The target is a DUF952 domain-containing protein from Ferrimonas, and the sequence used here may be just one domain of it.

Target sequence: MQLYRVVSQADWQEALRTGLVPRCGSDQRAGWIHLNTPEDVETVAARYFSPKERPLALLLDLTEQQANLSWLAPTEAKPWRQPILSVPQLQRAWVVAVRRLEPSGESPALGYRLGEALPLSRKQQRLPVGGVVFCGGVRRR

The site combines helical stretches, which carry the target's Gly25, Ser26, Arg29, Arg47, Tyr48, Lys52, Glu53 and Leu110, with loops that include Phe49, Ser50 and the run from Thr75 to Lys78. Facing it is an 88-residue minibinder, which makes contact mainly through its first and third helices.

Starting design: MEELRKKLEKLVKDIKKAVAKNQLKDPKIKKNLANRIKNILDKLKGRLSKEEKSIKKLFKIIKTSTDEDRVFGMFKVLIDIAEDAIDQ

A model of the two together, with the target as the first chain:
Amino acid sequence: MQLYRVVSQADWQEALRTGLVPRCGSDQRAGWIHLNTPEDVETVAARYFSPKERPLALLLDLTEQQANLSWLAPTEAKPWRQPILSVPQLQRAWVVAVRRLEPSGESPALGYRLGEALPLSRKQQRLPVGGVVFCGGVRRR
Amino acid sequence: MEELRKKLEKLVKDIKKAVAKNQLKDPKIKKNLANRIKNILDKLKGRLSKEEKSIKKLFKIIKTSTDEDRVFGMFKVLIDIAEDAIDQ
Repeated sequence: MQLYRVVSQADWQEALRTGLVPRCGSDQRAGWIHLNTPEDVETVAARYFSPKERPLALLLDLTEQQANLSWLAPTEAKPWRQPILSVPQLQRAWVVAVRRLEPSGESPALGYRLGEALPLSRKQQRLPVGGVVFCGGVRRR
Repeated sequence: MEELRKKLEKLVKDIKKAVAKNQLKDPKIKKNLANRIKNILDKLKGRLSKEEKSIKKLFKIIKTSTDEDRVFGMFKVLIDIAEDAIDQ
């Protein structure tokens, strides 16, 4: 099963720098990390992210985290399944791909479509160099 | 509760439009949006006792900050609080 974390480009930059994906306020309030299924990524991004934030969908490898994974049922205010991860913070090392969320819809565009995987720099991943380029780059150096 | 949810959905859209237009710098627009979420939260106050201090802090940051990204982040937390209260 593929699970995603939607983040701003700025939060992904911070994750590359620190090794940890910043918790959003909802994570802090709940005490767990909110994730999304592939089916709901676009809906969640549309609800919580502006195109100015250049949101990204972080594809996660949670093979070693399955015991911490659980699911919240859809609710009136959040009518989608909510996978949650009971860990203090997501680790950058669990991210295996980064996909753009492309603005779509009317002007200003308020919706998104999940795009192709972005090229990643060697710093963004520990895999062999595969011609990937970091989306949003490390600008300081 | 459906009326509050619909107001919240419209507010979320309006906040996102303001962000896309760089309007969260404008104190008048920021204040109007803050009042709209405050009105929603006031109608949920019976479900918000644990959140009262956090809500005050978030509105203070929204009022005083000139950092548009930080202001938007604080609105997102208030929206999350409202959503949780609606779902109680």

All structures and binding effects here are computed, and none is measured. Each variant is built on the best design so far, called the template, and compared with it.

Provided D87S is present, the binder's predicted hold on the target loosens sharply. In the template, Asp87 on the third helix lies against the target's Thr75 and Ala77, hydrogen bonding to Thr75 and the backbone of Glu76 and Ala77. The serine variant has no reliable pose, so its contacts are unknown. A short hydroxyl side chain probably cannot replace a carboxylate that accepts several hydrogen bonds at once.

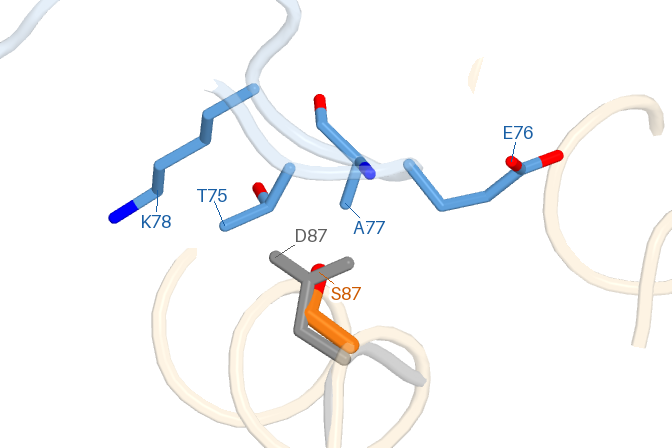
D87S overlaid on the template's pose near Thr75 to Lys78, with the old side chain gray, the new one orange and target residues blue. In every panel, a dashed line is a polar contact in that particular model; the text counts only contacts that most of the models share.

When it comes to V19Y, predicted binding gets much better. Val19, on the binder's first helix, rests against the target's Ser50 and Lys52. Tyrosine keeps both contacts and reaches Glu53, although the binder's Glu83 loses its salt bridge to Lys78. This polar patch may suit tyrosine better than a small, purely hydrophobic side chain. The variant becomes the template.

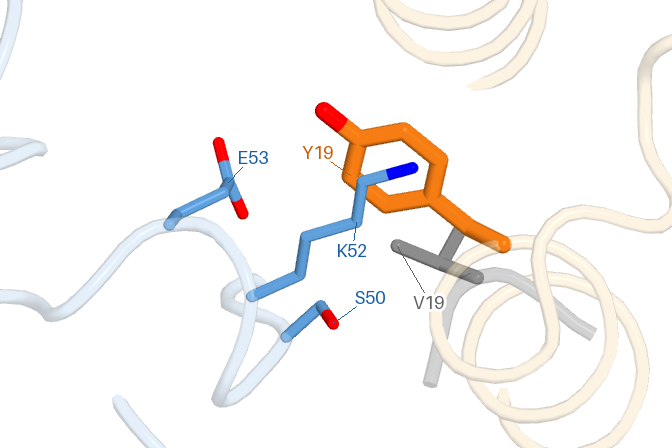
V19Y beside the target's Ser50, Lys52 and Glu53.

With D80Y, the binder may well bind far less avidly, going by the prediction. Asp80, on the third helix, hydrogen bonds to the target's Ser26 and forms salt bridges with Arg29 and Lys78. Tyrosine gives these up for packing against Ser26 and Tyr48, and the binder's Lys76 loses its hydrogen bond to the Tyr48 backbone. In this template, the packing apparently does not repay those losses.

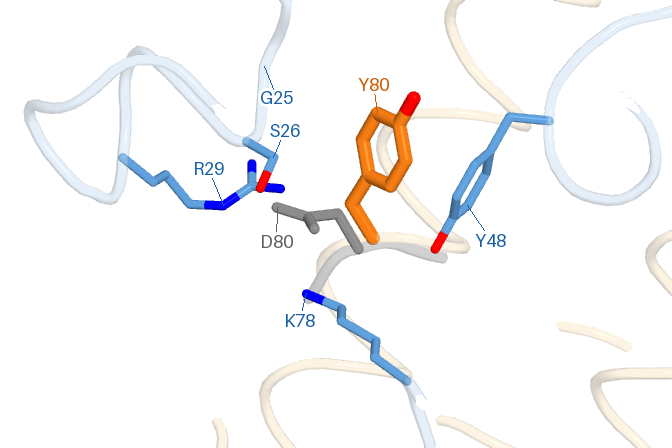
D80Y among the target's Gly25, Ser26, Arg29, Tyr48 and Lys78.

Provided K17E is present, the binder's grip is expected to hold about steady. Lys17, on the first helix, has no consistent target contact in this template, and glutamate adds only packing against the target's Pro108. Tolerance of a charge reversal suggests a peripheral position. The template is unchanged.

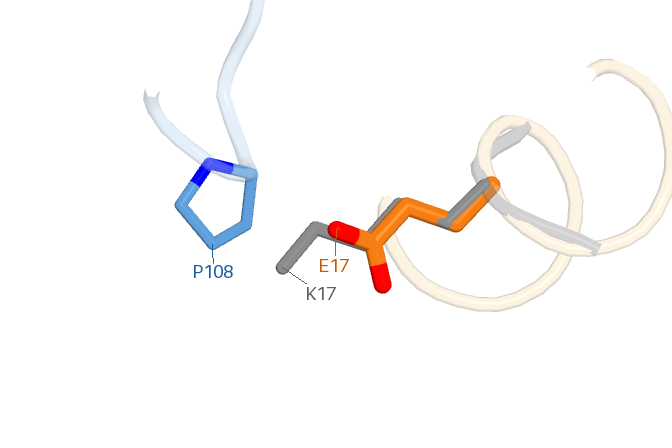
K17E next to the target's Pro108.

As for E68Y/E83D, both on the third helix, computed binding gets worse. Tyr68 loses the glutamate's salt bridge to the target's Lys52 and finds no lasting replacement. The shorter Asp83 keeps the salt bridge to Arg47 and hydrogen bond to Tyr48, but stops packing against Tyr48. The binder's Val12 gains contact with Arg47. Either mutation could account for the decline.

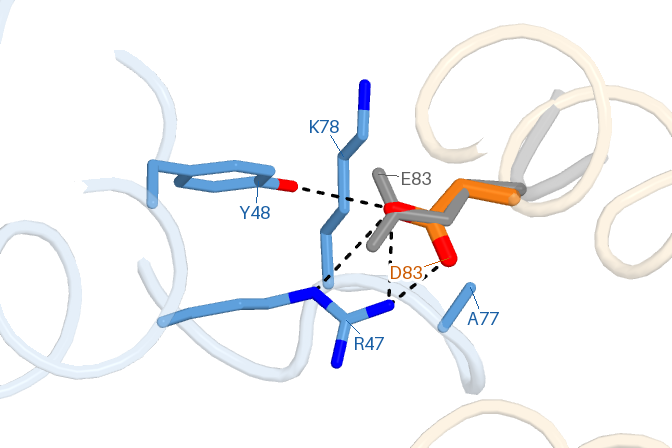
E83D with the target's Arg47, Tyr48, Ala77 and Lys78.

With D87Y, the binder is predicted to bind much less avidly, and again no dependable pose emerges. Both a small and a large neutral replacement now fare poorly here, which suggests that the target's Thr75 to Ala77 loop favors aspartate's compact carboxylate.

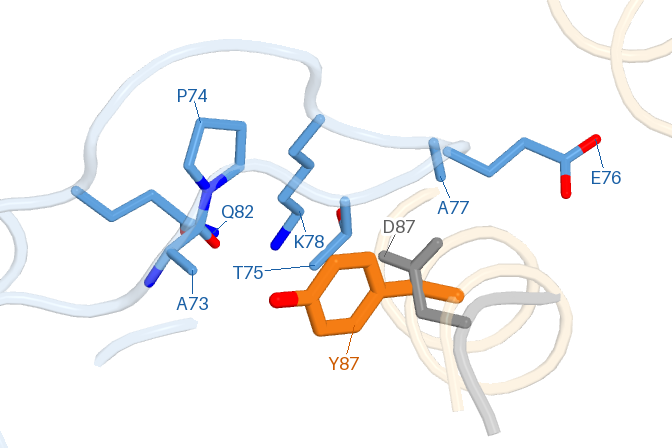
D87Y overlaid on the template's pose, near the target's Ala73 to Lys78 and Gln82.

Provided V12I is present, the modelled hold tightens. Val12, on the first helix, only grazes the target's Arg47, whereas isoleucine packs against it. Arginine has a hydrocarbon stalk beneath its charged tip, and the extra carbon plausibly closes a small gap beside it. Ile12 joins Tyr19 in the template.

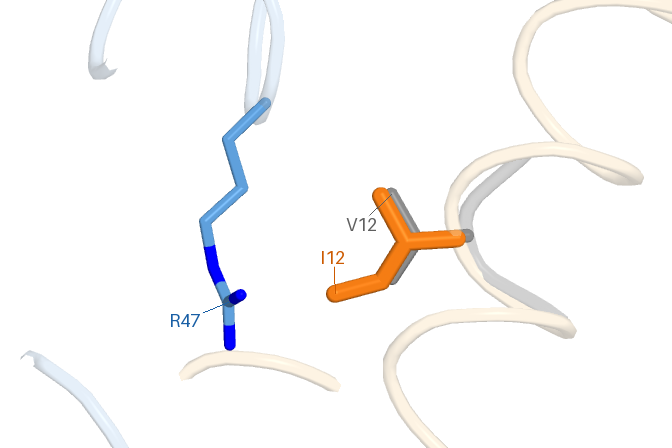
V12I beside the target's Arg47.

Now, when it comes to D84E, predicted binding weakens. Asp84, on the third helix, forms a salt bridge with the target's Arg29. Glutamate preserves it and adds packing against the same residue, so the contacts do not explain the result. One possibility is that the longer, more flexible chain costs more to hold in place.

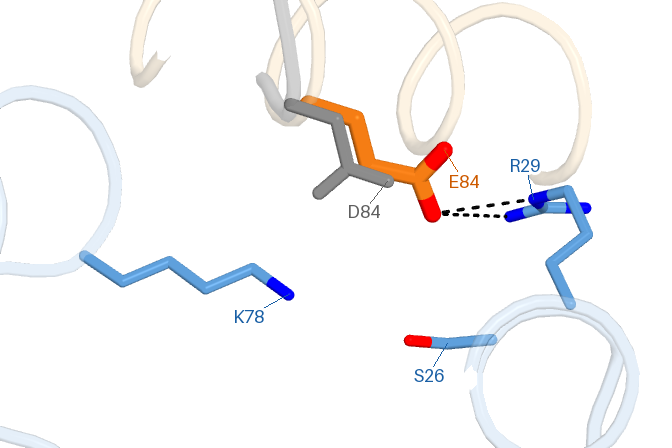
D84E with the target's Ser26, Arg29 and Lys78.

With K16R/E83D, the prediction is for far less avid binding. Lys16, on the first helix, hydrogen bonds to the target's backbone at Ala46 and Leu110 and packs against Phe49. Arginine adds a bond to the Phe49 backbone but shifts its packing to Ala46 and Leu110. Asp83 again stops packing against Tyr48, while the binder's Arg5 and Ile86 lose their respective salt bridge and packing with Glu76. The two mutations cannot be separated, but an added hydrogen bond is evidently no guarantee of improvement.

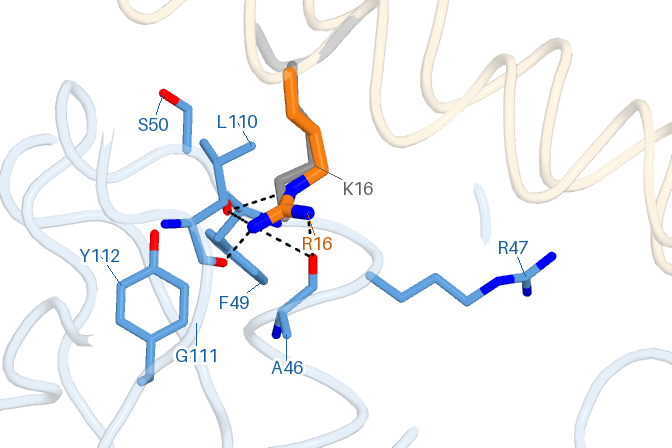
K16R near the target's Ala46, Arg47, Phe49, Ser50 and Leu110.

Provided V77N/D80Y is present, the binder's hold is expected to tighten. Position 77, on the third helix, trades a glancing contact with the target's Arg29 for one with Gly25. Tyr80 again gives up the aspartate's polar bonds, but now lies against Gly25 as well as Ser26 and Tyr48, and the binder's Asp84 gains a salt bridge to Lys78.

The contrast with D80Y alone shows how much context matters. Asn77 may help the ring settle against glycine, which has no side chain to obstruct it, but Ile12 has also arrived since that earlier variant. Both mutations enter the template together.

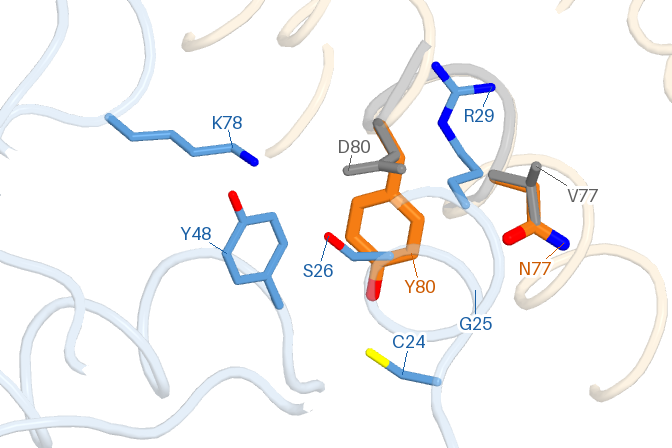
V77N/D80Y among the target's Cys24, Gly25, Ser26, Arg29, Tyr48 and Lys78.

When it comes to Y80W, computed binding stays about where it was. Tryptophan covers the target's Gly25, Ser26 and Tyr48, as tyrosine does, and extends to Cys24. Either flat ring seems adequate for this surface, with no clear reward for extra size. Tyr80 stays.

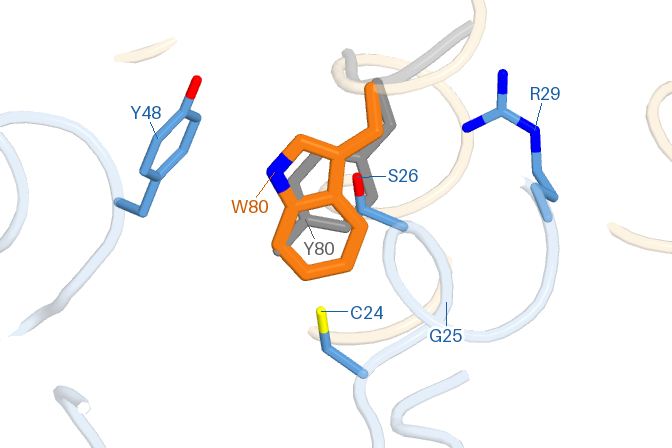
Y80W against the target's Cys24, Gly25, Ser26, Arg29 and Tyr48.

With E9Y/K16Y, both on the first helix, the binder is expected to bind far less avidly. Tyr9 replaces a salt bridge to the target's Arg47 with a hydrogen bond and packing, and also bonds to the Ala77 backbone. Tyr16 trades the lysine's backbone bonds at Ala46 and Ala109 for ones at Arg47 and Tyr48, lying along Arg47 to Ser50. Meanwhile, the binder's Ile12, Tyr19 and Glu83 lose packing against Arg47, Ser50 and Lys78, respectively. Together, the rings may be crowding out established contacts.

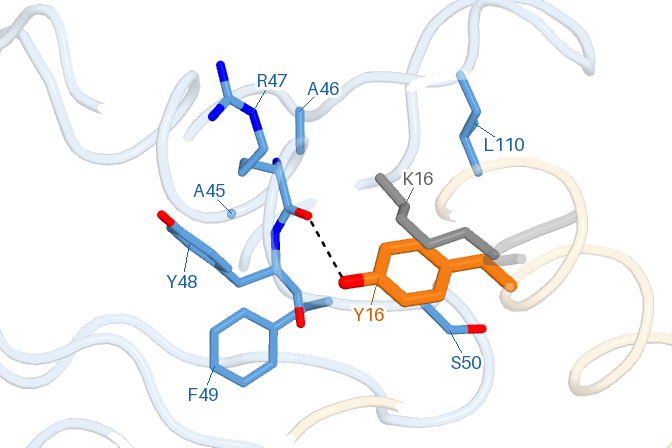
K16Y alongside the target's Ala45 to Ser50 and Leu110.

Provided I81V is present, the predicted grip holds. At this third-helix position, valine packs against the target's Arg29 just as isoleucine does, so the extra carbon appears to matter little. The template keeps Ile81.

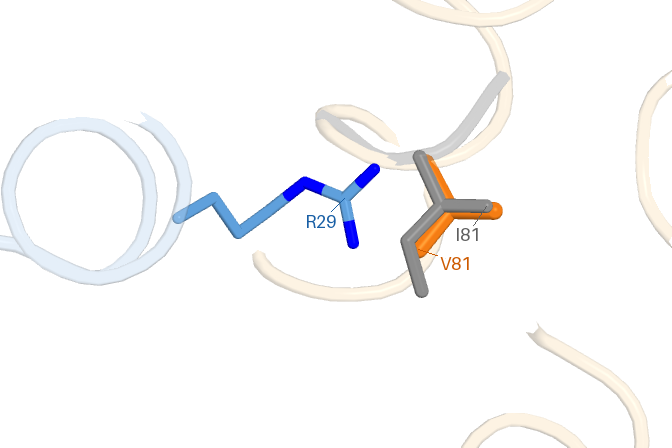
I81V beside the target's Arg29.

As for Y19S, modelled binding is essentially unchanged. The template's Tyr19 packs against the target's Ser50 and Lys52 and shares a backbone hydrogen bond with Lys52. Serine instead hydrogen bonds to Ser50, and the binder's Lys16 gains packing against Ala46. A ring is therefore not essential in this template, and the earlier gain may partly reflect replacing valine with something better suited to polar neighbors. Tyr19 is retained.

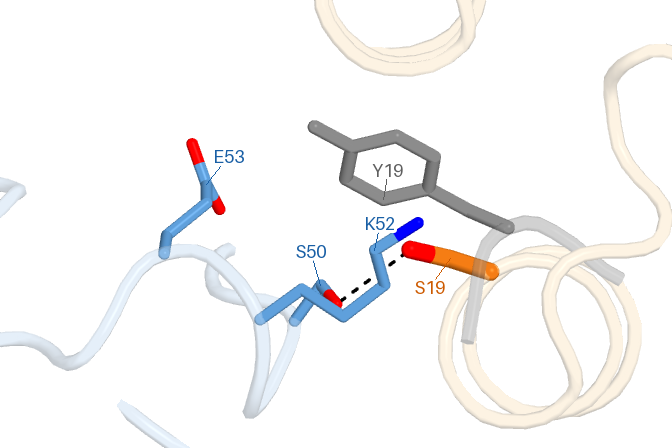
Y19S near the target's Ser50, Lys52 and Glu53.

With Y80D/D87E, the binder may well bind much less avidly, according to the prediction. The restored Asp80 only brushes the target's Gly25, Ser26 and Arg29. Glu87 keeps the hydrogen bond to Thr75 but loses those to the Glu76 and Ala77 backbone, suggesting that charge alone cannot reproduce aspartate's fit. The binder's Glu51 also loses its salt bridge to Arg29, and Glu83 and Ile86 lose packing against Ala77 and Glu76. Both mutations may contribute.

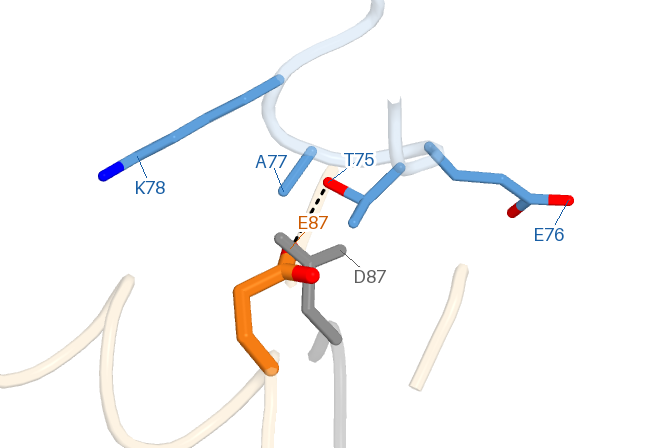
D87E at the target's Thr75, Glu76, Ala77 and Lys78.

Provided Y19W/Y80L is present, the computed hold loosens greatly. No trustworthy pose is available to show what replaces the two tyrosines' contacts. Tryptophan may be too bulky beside the target's Ser50 and Lys52, or branched leucine may fit poorly where a flat ring covered Gly25, Ser26 and Tyr48. Neither idea is tested separately.

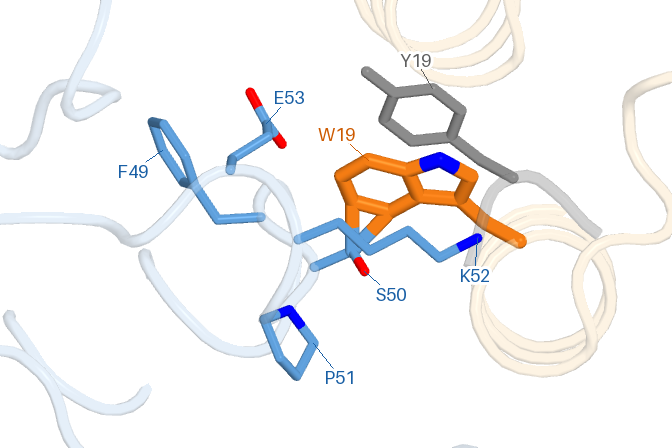
Y19W near the target's Phe49 to Glu53.

Now, when it comes to E83Q, predicted binding gets far worse. The binder's Glu83 forms a salt bridge with the target's Arg47, hydrogen bonds to Tyr48, and packs against Tyr48, Ala77 and Lys78. With glutamine, the binder adopts a different pose, in which this residue merely skims Lys52. Since the two side chains are nearly the same size, the negative charge probably helps set the binder's position.

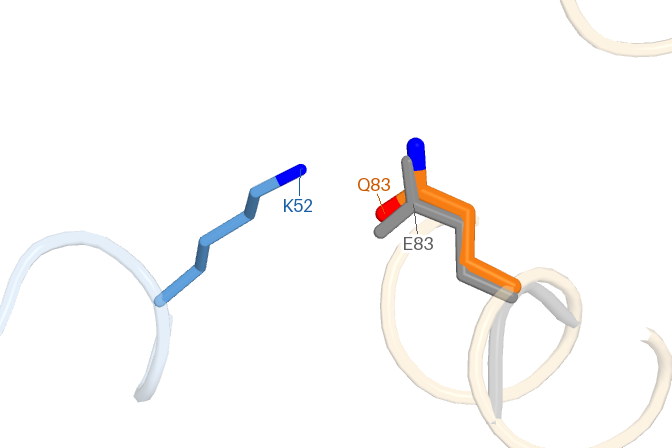
E83Q near the target's Lys52, with the earlier binder overlaid on the new pose.

With K17S/K76E, the binder is expected to bind far less avidly, and its pose cannot be placed reliably. In this template, Lys17 packs against the target's Leu110. Lys76, on the third helix, hydrogen bonds to the Tyr48 backbone and pairs with Glu53. Glutamate could not donate that bond and would face a like charge. Given the earlier tolerance at position 17, K76E is the likelier cause, though it is not isolated.

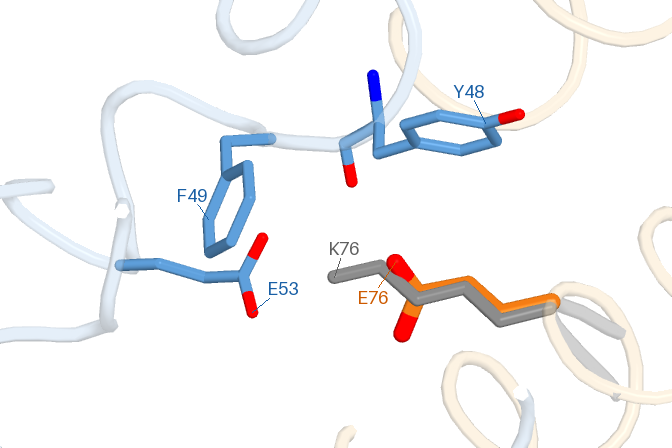
K17S/K76E overlaid on the template's pose, showing position 76 near the target's Tyr48, Phe49 and Glu53.

Provided Y19F/Y80D is present, the predicted hold loosens. Phe19 keeps the packing against the target's Ser50 and Lys52, along with the backbone hydrogen bond. Asp80 touches Ser26 and forms a salt bridge with Arg29, but gives up the ring's coverage of Gly25 and Tyr48. The contacts point toward position 80, although the missing hydroxyl at 19 could also matter.

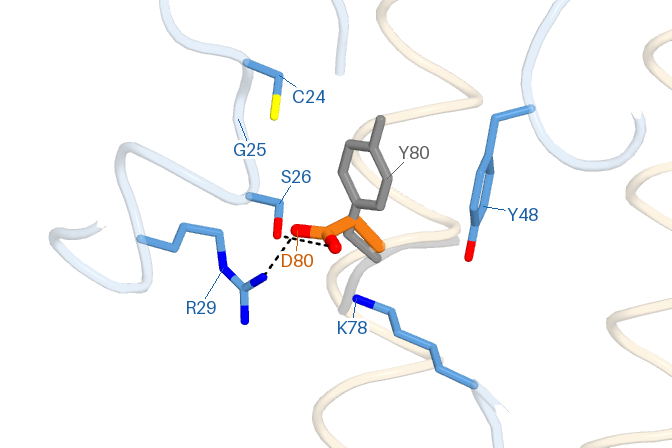
Y80D among the target's Cys24, Gly25, Ser26, Arg29, Tyr48 and Lys78.

The best design overall carries V12I/V19Y/V77N/D80Y. It is predicted to bind far better than the starting design, and its interface is modelled with confidence.

Final design: MEELRKKLEKLIKDIKKAYAKNQLKDPKIKKNLANRIKNILDKLKGRLSKEEKSIKKLFKIIKTSTDEDRVFGMFKNLIYIAEDAIDQ

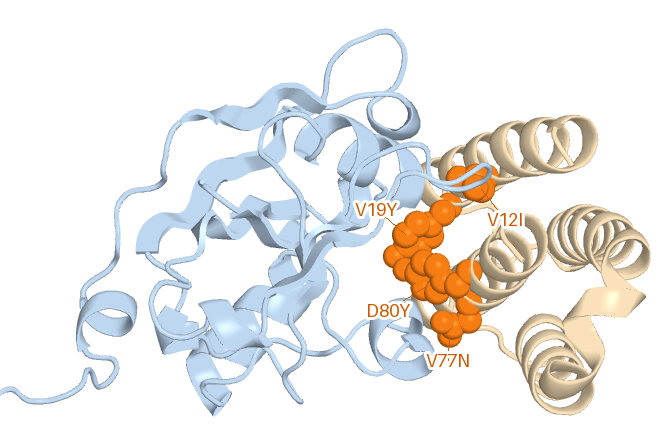
The final complex, with the target pale blue, the binder pale orange and side chains that differ from the start as orange spheres.

For this target, the predictions favor a precise set of acidic side chains on the binder's third helix: Asp87 against the target's Thr75 to Ala77 loop, Glu83 at Arg47 and Tyr48, and Asp84 at Arg29 and Lys78. They also favor keeping the binder's Lys16 and Lys76, which bond to the target's backbone, and Glu9 and Glu68, which pair with Arg47 and Lys52, though that evidence comes only from double mutations.

Around this polar core, they favor isoleucine at binder position 12 against the target's Arg47, tyrosine or serine at 19 beside Ser50, and tyrosine or tryptophan at 80 over Gly25, Ser26 and Tyr48. The ring at 80 is favored only in designs that also carry Asn77 and Ile12. Positions 17 and 81 appear more forgiving. The changes to avoid are removing the charge at 83 or 87, altering the reach of the third helix's key carboxylates, and adding bulk that wins new contacts at the expense of established ones.